User: The target is a DUF4116 domain-containing protein from Providencia alcalifaciens.

Target sequence: LLAVQSRGSSFRYASDACRDDFDLVLAAIENSPLFSVLKFASERVKNNKELVLEAVQNHGLSIEFASDALKNDLDVVTAAVESNKKALMFVSDEMKKLLSK

Starting nanobody, numbered sequentially: QVQLVETGGGLVQAGGSLRLSCAASGRTASLGTMAWFRQAPGTEREFVALIRKSGSTEYADSVKGRFVISRDNDKNMAYLQMNSLKSEDTAIYYCGALWASLSRRADLEEKYPYWGQGTQVTVSS

Predicted starting complex, target first:
Amino acid sequence: LLAVQSRGSSFRYASDACRDDFDLVLAAIENSPLFSVLKFASERVKNNKELVLEAVQNHGLSIEFASDALKNDLDVVTAAVESNKKALMFVSDEMKKLLSK
Amino acid sequence: QVQLVETGGGLVQAGGSLRLSCAASGRTASLGTMAWFRQAPGTEREFVALIRKSGSTEYADSVKGRFVISRDNDKNMAYLQMNSLKSEDTAIYYCGALWASLSRRADLEEKYPYWGQGTQVTVSS
Repeated sequence: LLAVQSRGSSFRYASDACRDDFDLVLAAIENSPLFSVLKFASERVKNNKELVLEAVQNHGLSIEFASDALKNDLDVVTAAVESNKKALMFVSDEMKKLLSK
Repeated sequence: QVQLVETGGGLVQAGGSLRLSCAASGRTASLGTMAWFRQAPGTEREFVALIRKSGSTEYADSVKGRFVISRDNDKNMAYLQMNSLKSEDTAIYYCGALWASLSRRADLEEKYPYWGQGTQVTVSS
């Protein structure tokens, strides 16, 4: 069962093709109050720095669902924590040290 | 942490020109969008112009054709060239910046986590 609402309210049921569609994912990120849109995106999307920056800036807790590489990207982590300080719970100790310098 | 500092404000006669600069410092390697907003006394802060990392620009209708926004990504600078100034352009001009470069509503002030303290532009008759 896969249904995609381009405005992001039910993205969790999206087809594989929709989960990998950059424009559709961007629309979902911008129109959804939920930080979990990125959770249901493809791994290619979760590893796209521009899309992940958009997601974490709108909802800092989206960092949880970024790729491991982007969870170790100082720009992404900084944007996420600035958006929502609770995002620190998903930040490695190594990245926390870099943020504090 | 990103810090923004505006310069270039001042007093100018109507019809004149002024160039504002915004210097970004701190962790600025990925600032996706830089923008100018302004606030006249007794009003809400209003959008003036934005420029994305790609070079894509947007302008408020009231300044289109008179103002030109540009940026130098290497220097982390944004510029606002203001030509044919009118008295209604009198305001405090604020530079804003955000990490994302894809935001479709980057003309909304609430999208911006970073702001400078502003620079006064006064246009006299």

Model: All structures and binding outcomes here are computed, and none is an experimental measurement.

User: What does W99F do to binding? The binder's W99, in CDR3, packs against target D75, T78 and A79, and its backbone hydrogen-bonds to Q57.

Model: It is predicted to weaken binding, so the starting design remains the baseline. No reliable pose emerges. The smaller ring may fill this patch less well in the present arrangement.

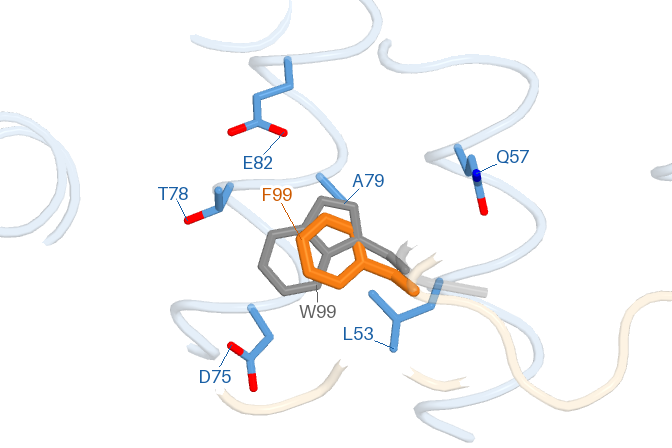
W99F near target D75, T78 and A79, with the old side chain gray, the new one orange and target residues blue. In every panel, a dashed line is a polar contact in that particular model; only those that persist from model to model count as bonds in the text.

User: Does L98A/L102I/D107Y, all in CDR3, weaken or strengthen binding? L98 rests on target Q57, L102 on L26, E50 and E54, and D107 has no stable contact.

Model: Weakens, by prediction, and the placement becomes uncertain. Shortening one leucine and reshaping the other could loosen the packing, but no mutation can be singled out.

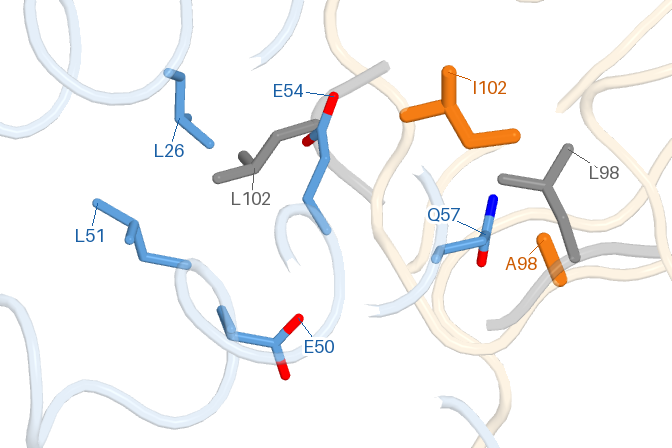
L102I and L98A with target L26, E50, E54 and Q57.

User: How does L98G/W99E/R105F affect recognition? Binder L98 and W99 meet target Q57, W99 also covers D75, T78 and A79, and R105 in CDR3 makes no lasting contact.

Model: Predicted recognition suffers, with no dependable pose. Two hydrophobic side chains disappear, and the glutamate may be repelled by target D75.

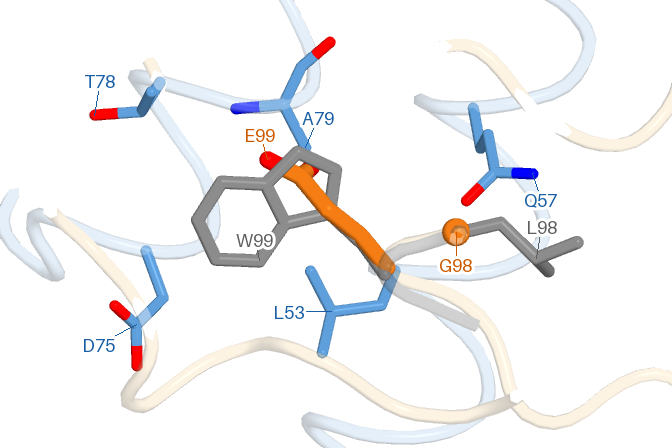
W99E and L98G laid onto the baseline pose, near target Q57, D75, T78 and A79.

User: What does S30N/S101R/P113Q do? S30 in CDR1 grazes target D75. In CDR3, S101 hydrogen-bonds to target E50 and P113 brushes Q57.

Model: It weakens modelled binding and leaves the docking unresolved. Arginine could in principle pair with E50, but it may be too long here, and the other mutations may contribute.

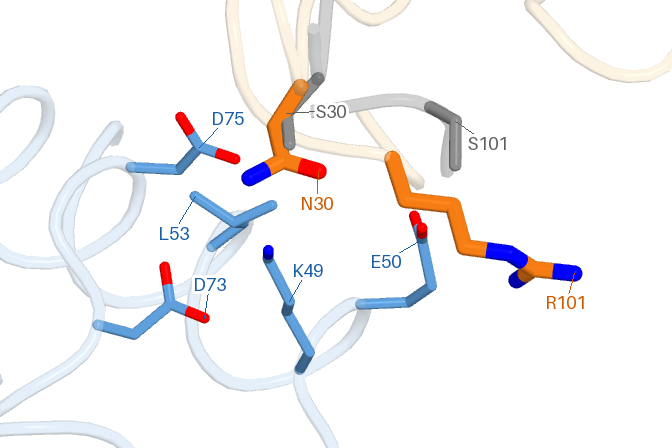
S101R and S30N laid onto the baseline pose, near target E50 and D75.

User: Does S101I alone, replacing the serine bonded to target E50, weaken or strengthen binding?

Model: The prediction is weaker binding, without a settled pose. Isoleucine is bulkier and cannot donate a side-chain hydrogen bond, which suggests that a small hydroxyl suits this spot beside the carboxylate.

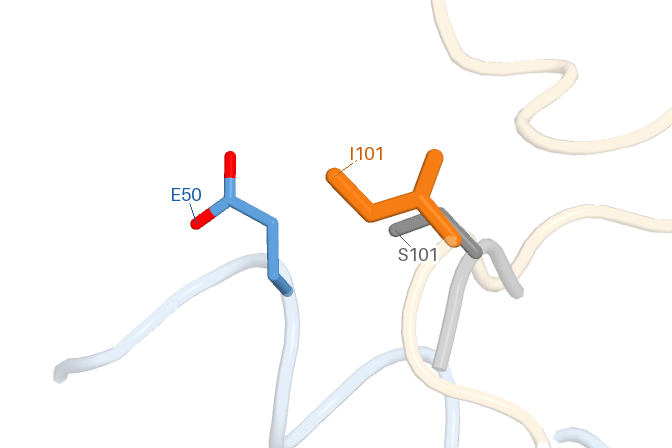
S101I beside target E50.

User: Could you help me understand the effect of R27T on recognition? This CDR1 arginine lies against target L74 and hydrogen-bonds to the backbone of the target's L98.

Model: Predicted recognition improves, and this candidate becomes the baseline. T27 only skims target T78, but binder Q1 now meets E82, A29 meets T78, and the S30 backbone bonds to D75. Binder W99 loses its packing on D75, and the backbone bonds from L102 to target E54 and K111 to Q57 drop out. Removing the long arginine may let CDR1 settle closer.

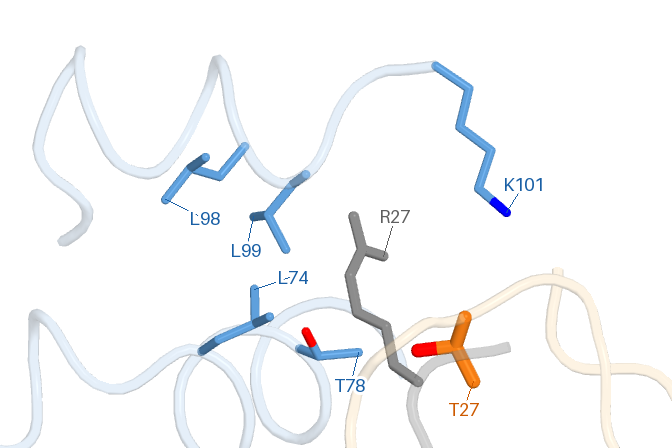
R27T with target L74, T78 and L98.

User: What does S103Y do to binding? This CDR3 serine hydrogen-bonds to target E54 through both backbone and side chain.

Model: It sharply weakens predicted binding, and no credible pose is found. Tyrosine keeps a hydroxyl but holds it much farther out, probably spoiling the close fit around E54.

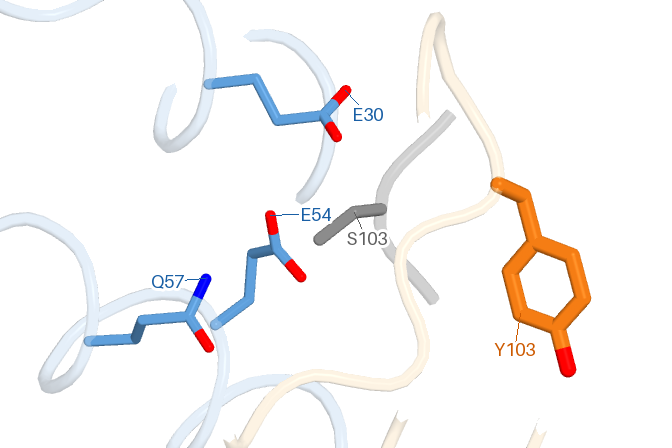
S103Y laid onto the baseline pose, near target E30, E54 and Q57.

User: Does A29W/K53R/W99F weaken or strengthen binding? Binder A29 sits against target D75 and T78, K53 in CDR2 grazes D75, and W99 contacts Q57, T78 and A79.

Model: Weakens greatly, in the model, with no clear placement. W99F has already cost binding alone and may do so again, but the effects of the other two are hidden.

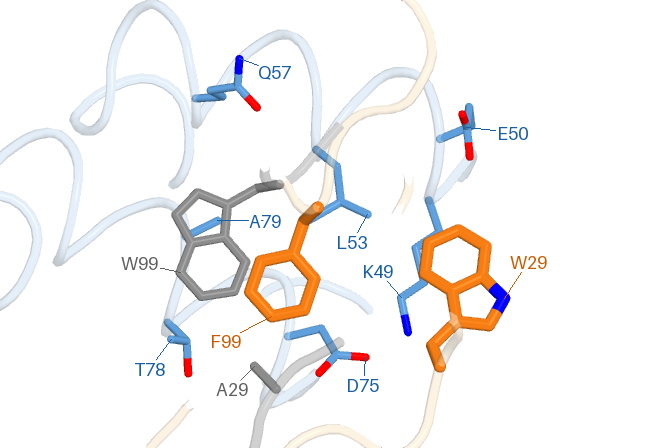
W99F and A29W with target K49, E50, L53, D75, T78 and A79.

User: How does S30Q/L98S/R104H affect recognition? The binder's S30 backbone bonds to target D75, and L98 leans on Q57. R104 in CDR3 packs against target L26 and E30 and hydrogen-bonds to E30 and the D23 backbone.

Model: Computed recognition suffers badly, and the pose is undetermined. Histidine lacks arginine's reach and dependable positive charge, a plausible loss beside acidic residues, though either other mutation could matter too.

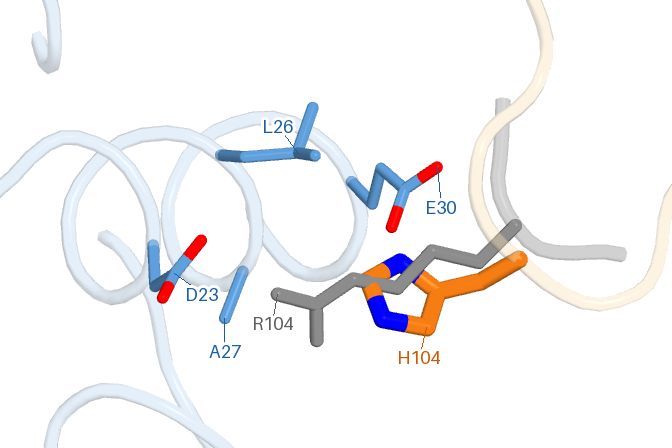
R104H laid onto the baseline pose, near target D23, L26 and E30.

User: What does S30A do? The binder's serine bonds to target D75 through its backbone.

Model: It weakens predicted binding, and the binder finds no convincing position. Alanine has the same backbone, so the contacts don't explain this. The hydroxyl may help shape CDR1.

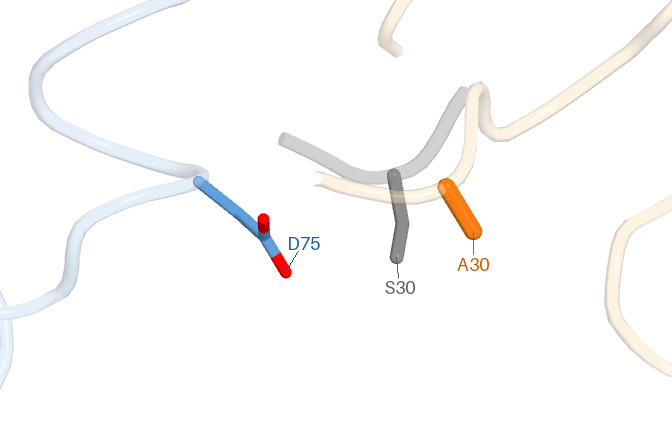
S30A laid onto the baseline pose, near target D75.

User: Does S30W, at that same contact with target D75, weaken or strengthen binding?

Model: Weakens, according to the prediction. The pose shifts and W30 has no persistent partner. Binder T28 and W99 gain contact with target D75, and Y114 packs on E82, but A29 leaves D75 and T78, and Q1 leaves E82. Since small and large replacements both lose, serine itself seems to suit this loop.

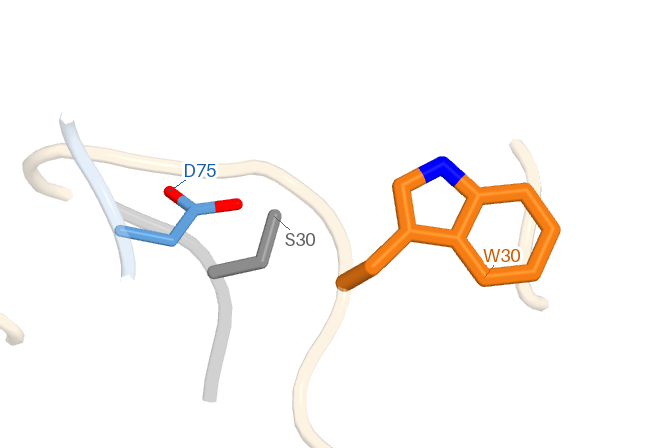
S30W near target D75.

User: How does W99K/A100G/S101N affect recognition? In CDR3, W99 covers target Q57, T78 and A79, A100 packs against L53 and E54 and bonds to Q57 by its backbone, and S101 bonds to E50.

Model: Modelled recognition suffers severely, with no trustworthy pose. Losing the ring, adding a flexible glycine and replacing the serine probably disrupt this stretch together.

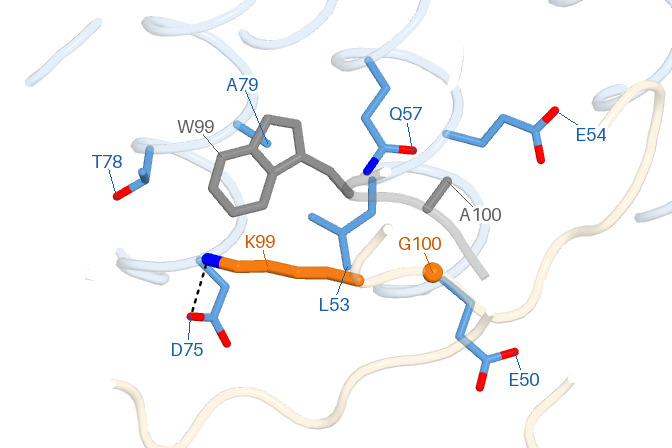
W99K and A100G with target L53, E54, Q57, T78 and A79.

User: What does A29W/K53R/Y114H do to binding? Binder A29 lies on target D75 and T78, K53 brushes D75, and Y114 in CDR3 hydrogen-bonds to E82.

Model: It strengthens predicted binding, making this the baseline. The pose shifts: W29 lies across target K49, E50 and L53, R53 forms a salt bridge with E50, and H114 both bonds to and packs against E82. Binder T27 gains a bond to target D75, and W99 gains packing on L53 and D75. The contacts of Q1 with E82, S30 with D75 and A100 with L53 go.

The broad ring and the charge pair plausibly help. Yet A29W/K53R fares far worse when accompanied by W99F instead of Y114H, so context matters and no single mutation earns the credit.

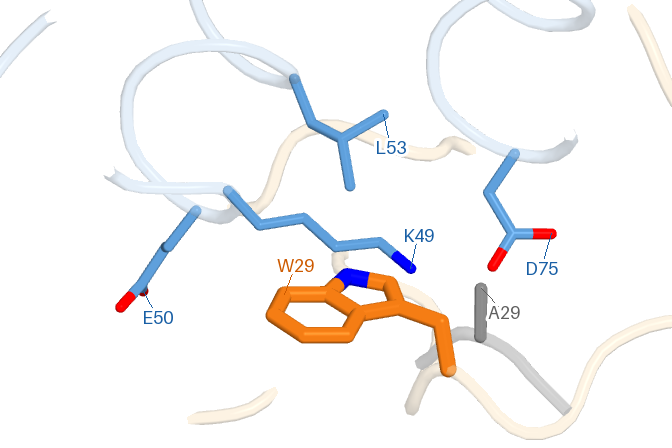
A29W with the old binder laid onto the new pose, near target K49, E50 and L53.

User: Does W99Y/A100N/P113K weaken or strengthen binding? Binder W99 now packs against target L53, D75, T78 and A79 and bonds to Q57 and E82. A100 nestles against E54 and Q57, and P113 against E82.

Model: Weakens markedly, by prediction, leaving the pose in doubt. Asparagine may crowd the alanine's site, or the tyrosine hydroxyl may fit poorly; this candidate cannot separate the causes.

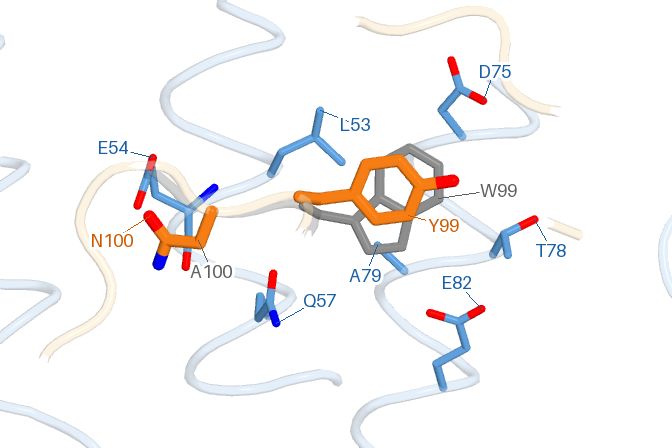
W99Y and A100N laid onto the baseline pose, near target L53, E54, Q57 and A79.

User: How does L98F/W99F/P113K affect recognition? Binder L98 rests on target Q57, W99 holds that same patch from L53 to E82, and P113 touches E82.

Model: Predicted recognition improves, and all three mutations join the baseline. F98 still packs on target Q57. F99 keeps the packing on L53, D75, T78 and A79 without tryptophan's hydrogen bonds, while K113 only grazes Q57 and E82. Binder T28 and the W29 backbone gain bonds to target D75 as T27 loses its own, and the backbone bonds from A100 to Q57 and S101 to E54 disappear.

Unlike in the earlier candidates, F99 is accommodated here, perhaps because of the shifted pose or its new neighbour F98. That doesn't show that it helps by itself.

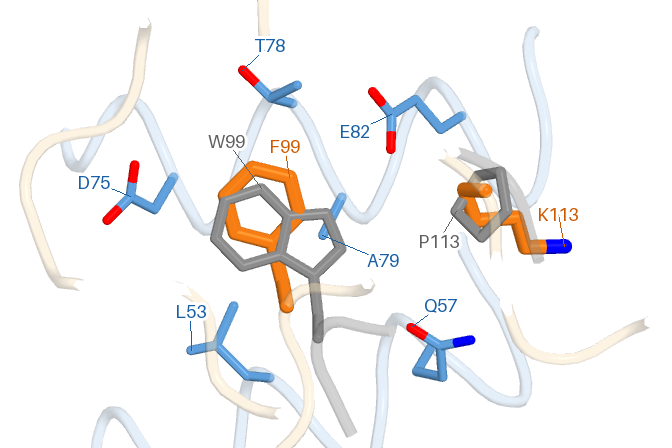
W99F and P113K with target L53, Q57, D75, T78, A79 and E82.

User: What does R53W/S101M/L102F do to binding? Binder R53 forms the salt bridge with target E50, S101 hydrogen-bonds to E50, and L102 packs against L26, E50 and E54.

Model: It greatly weakens computed binding, and no firm pose remains, so the baseline stands. Two polar partners of E50 give way to hydrophobic bulk, probably leaving its charge poorly satisfied, and F102 may add crowding.

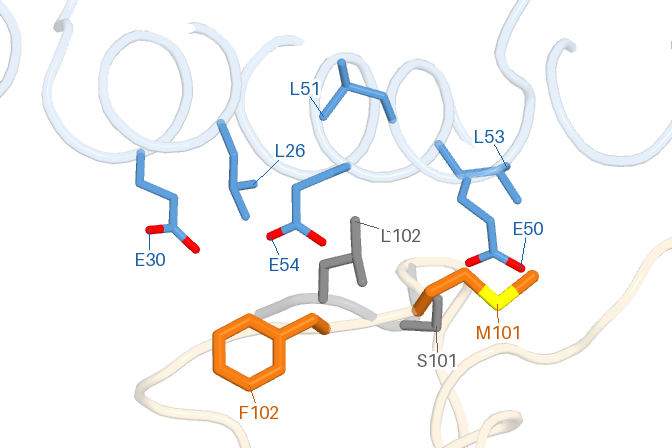
L102F and S101M laid onto the baseline pose, near target L26, E50 and E54.

User: Which design comes out best?

Model: The one carrying R27T/A29W/K53R/L98F/W99F/P113K/Y114H. It is predicted to bind far better than the start, with moderate confidence in its interface.

Final sequence: QVQLVETGGGLVQAGGSLRLSCAASGTTWSLGTMAWFRQAPGTEREFVALIRRSGSTEYADSVKGRFVISRDNDKNMAYLQMNSLKSEDTAIYYCGAFFASLSRRADLEEKYKHWGQGTQVTVSS

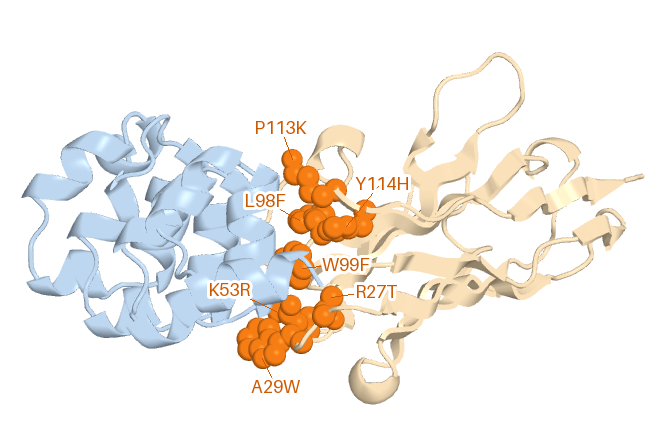
The whole final complex, with the target pale blue, the binder pale orange and side chains that differ from the start as orange spheres.

User: What does this target want from a binder?

Model: The predictions favor hydrophobic packing on its helices, combined with well-placed donors and positive charges for its acidic residues. For packing, the binder uses W29 over target K49, E50 and L53, F98 on Q57, and an aromatic ring at 99 over L53, D75, T78 and A79. A small A100 fits against E54 and Q57, and L102 lies on L26, E50 and E54.

On the polar side, binder R53 and R104 pair with target E50 and E30, while S101 and S103 bond to E50 and E54. Binder T28 bonds to target K49 and D75, H114 to E82, and the K111 backbone to Q57. Threonine is preferred to arginine at binder position 27.

The clearest things to avoid, each seen alone, are isoleucine at 101, tyrosine at 103, and alanine or tryptophan at 30. Charged residues at 99 and replacements of A100, L102 or R104 also look unfavorable, though only combinations test them. The choice between tryptophan and phenylalanine at 99 appears to depend on its surroundings, so the predictions favor judging it together with its neighbours.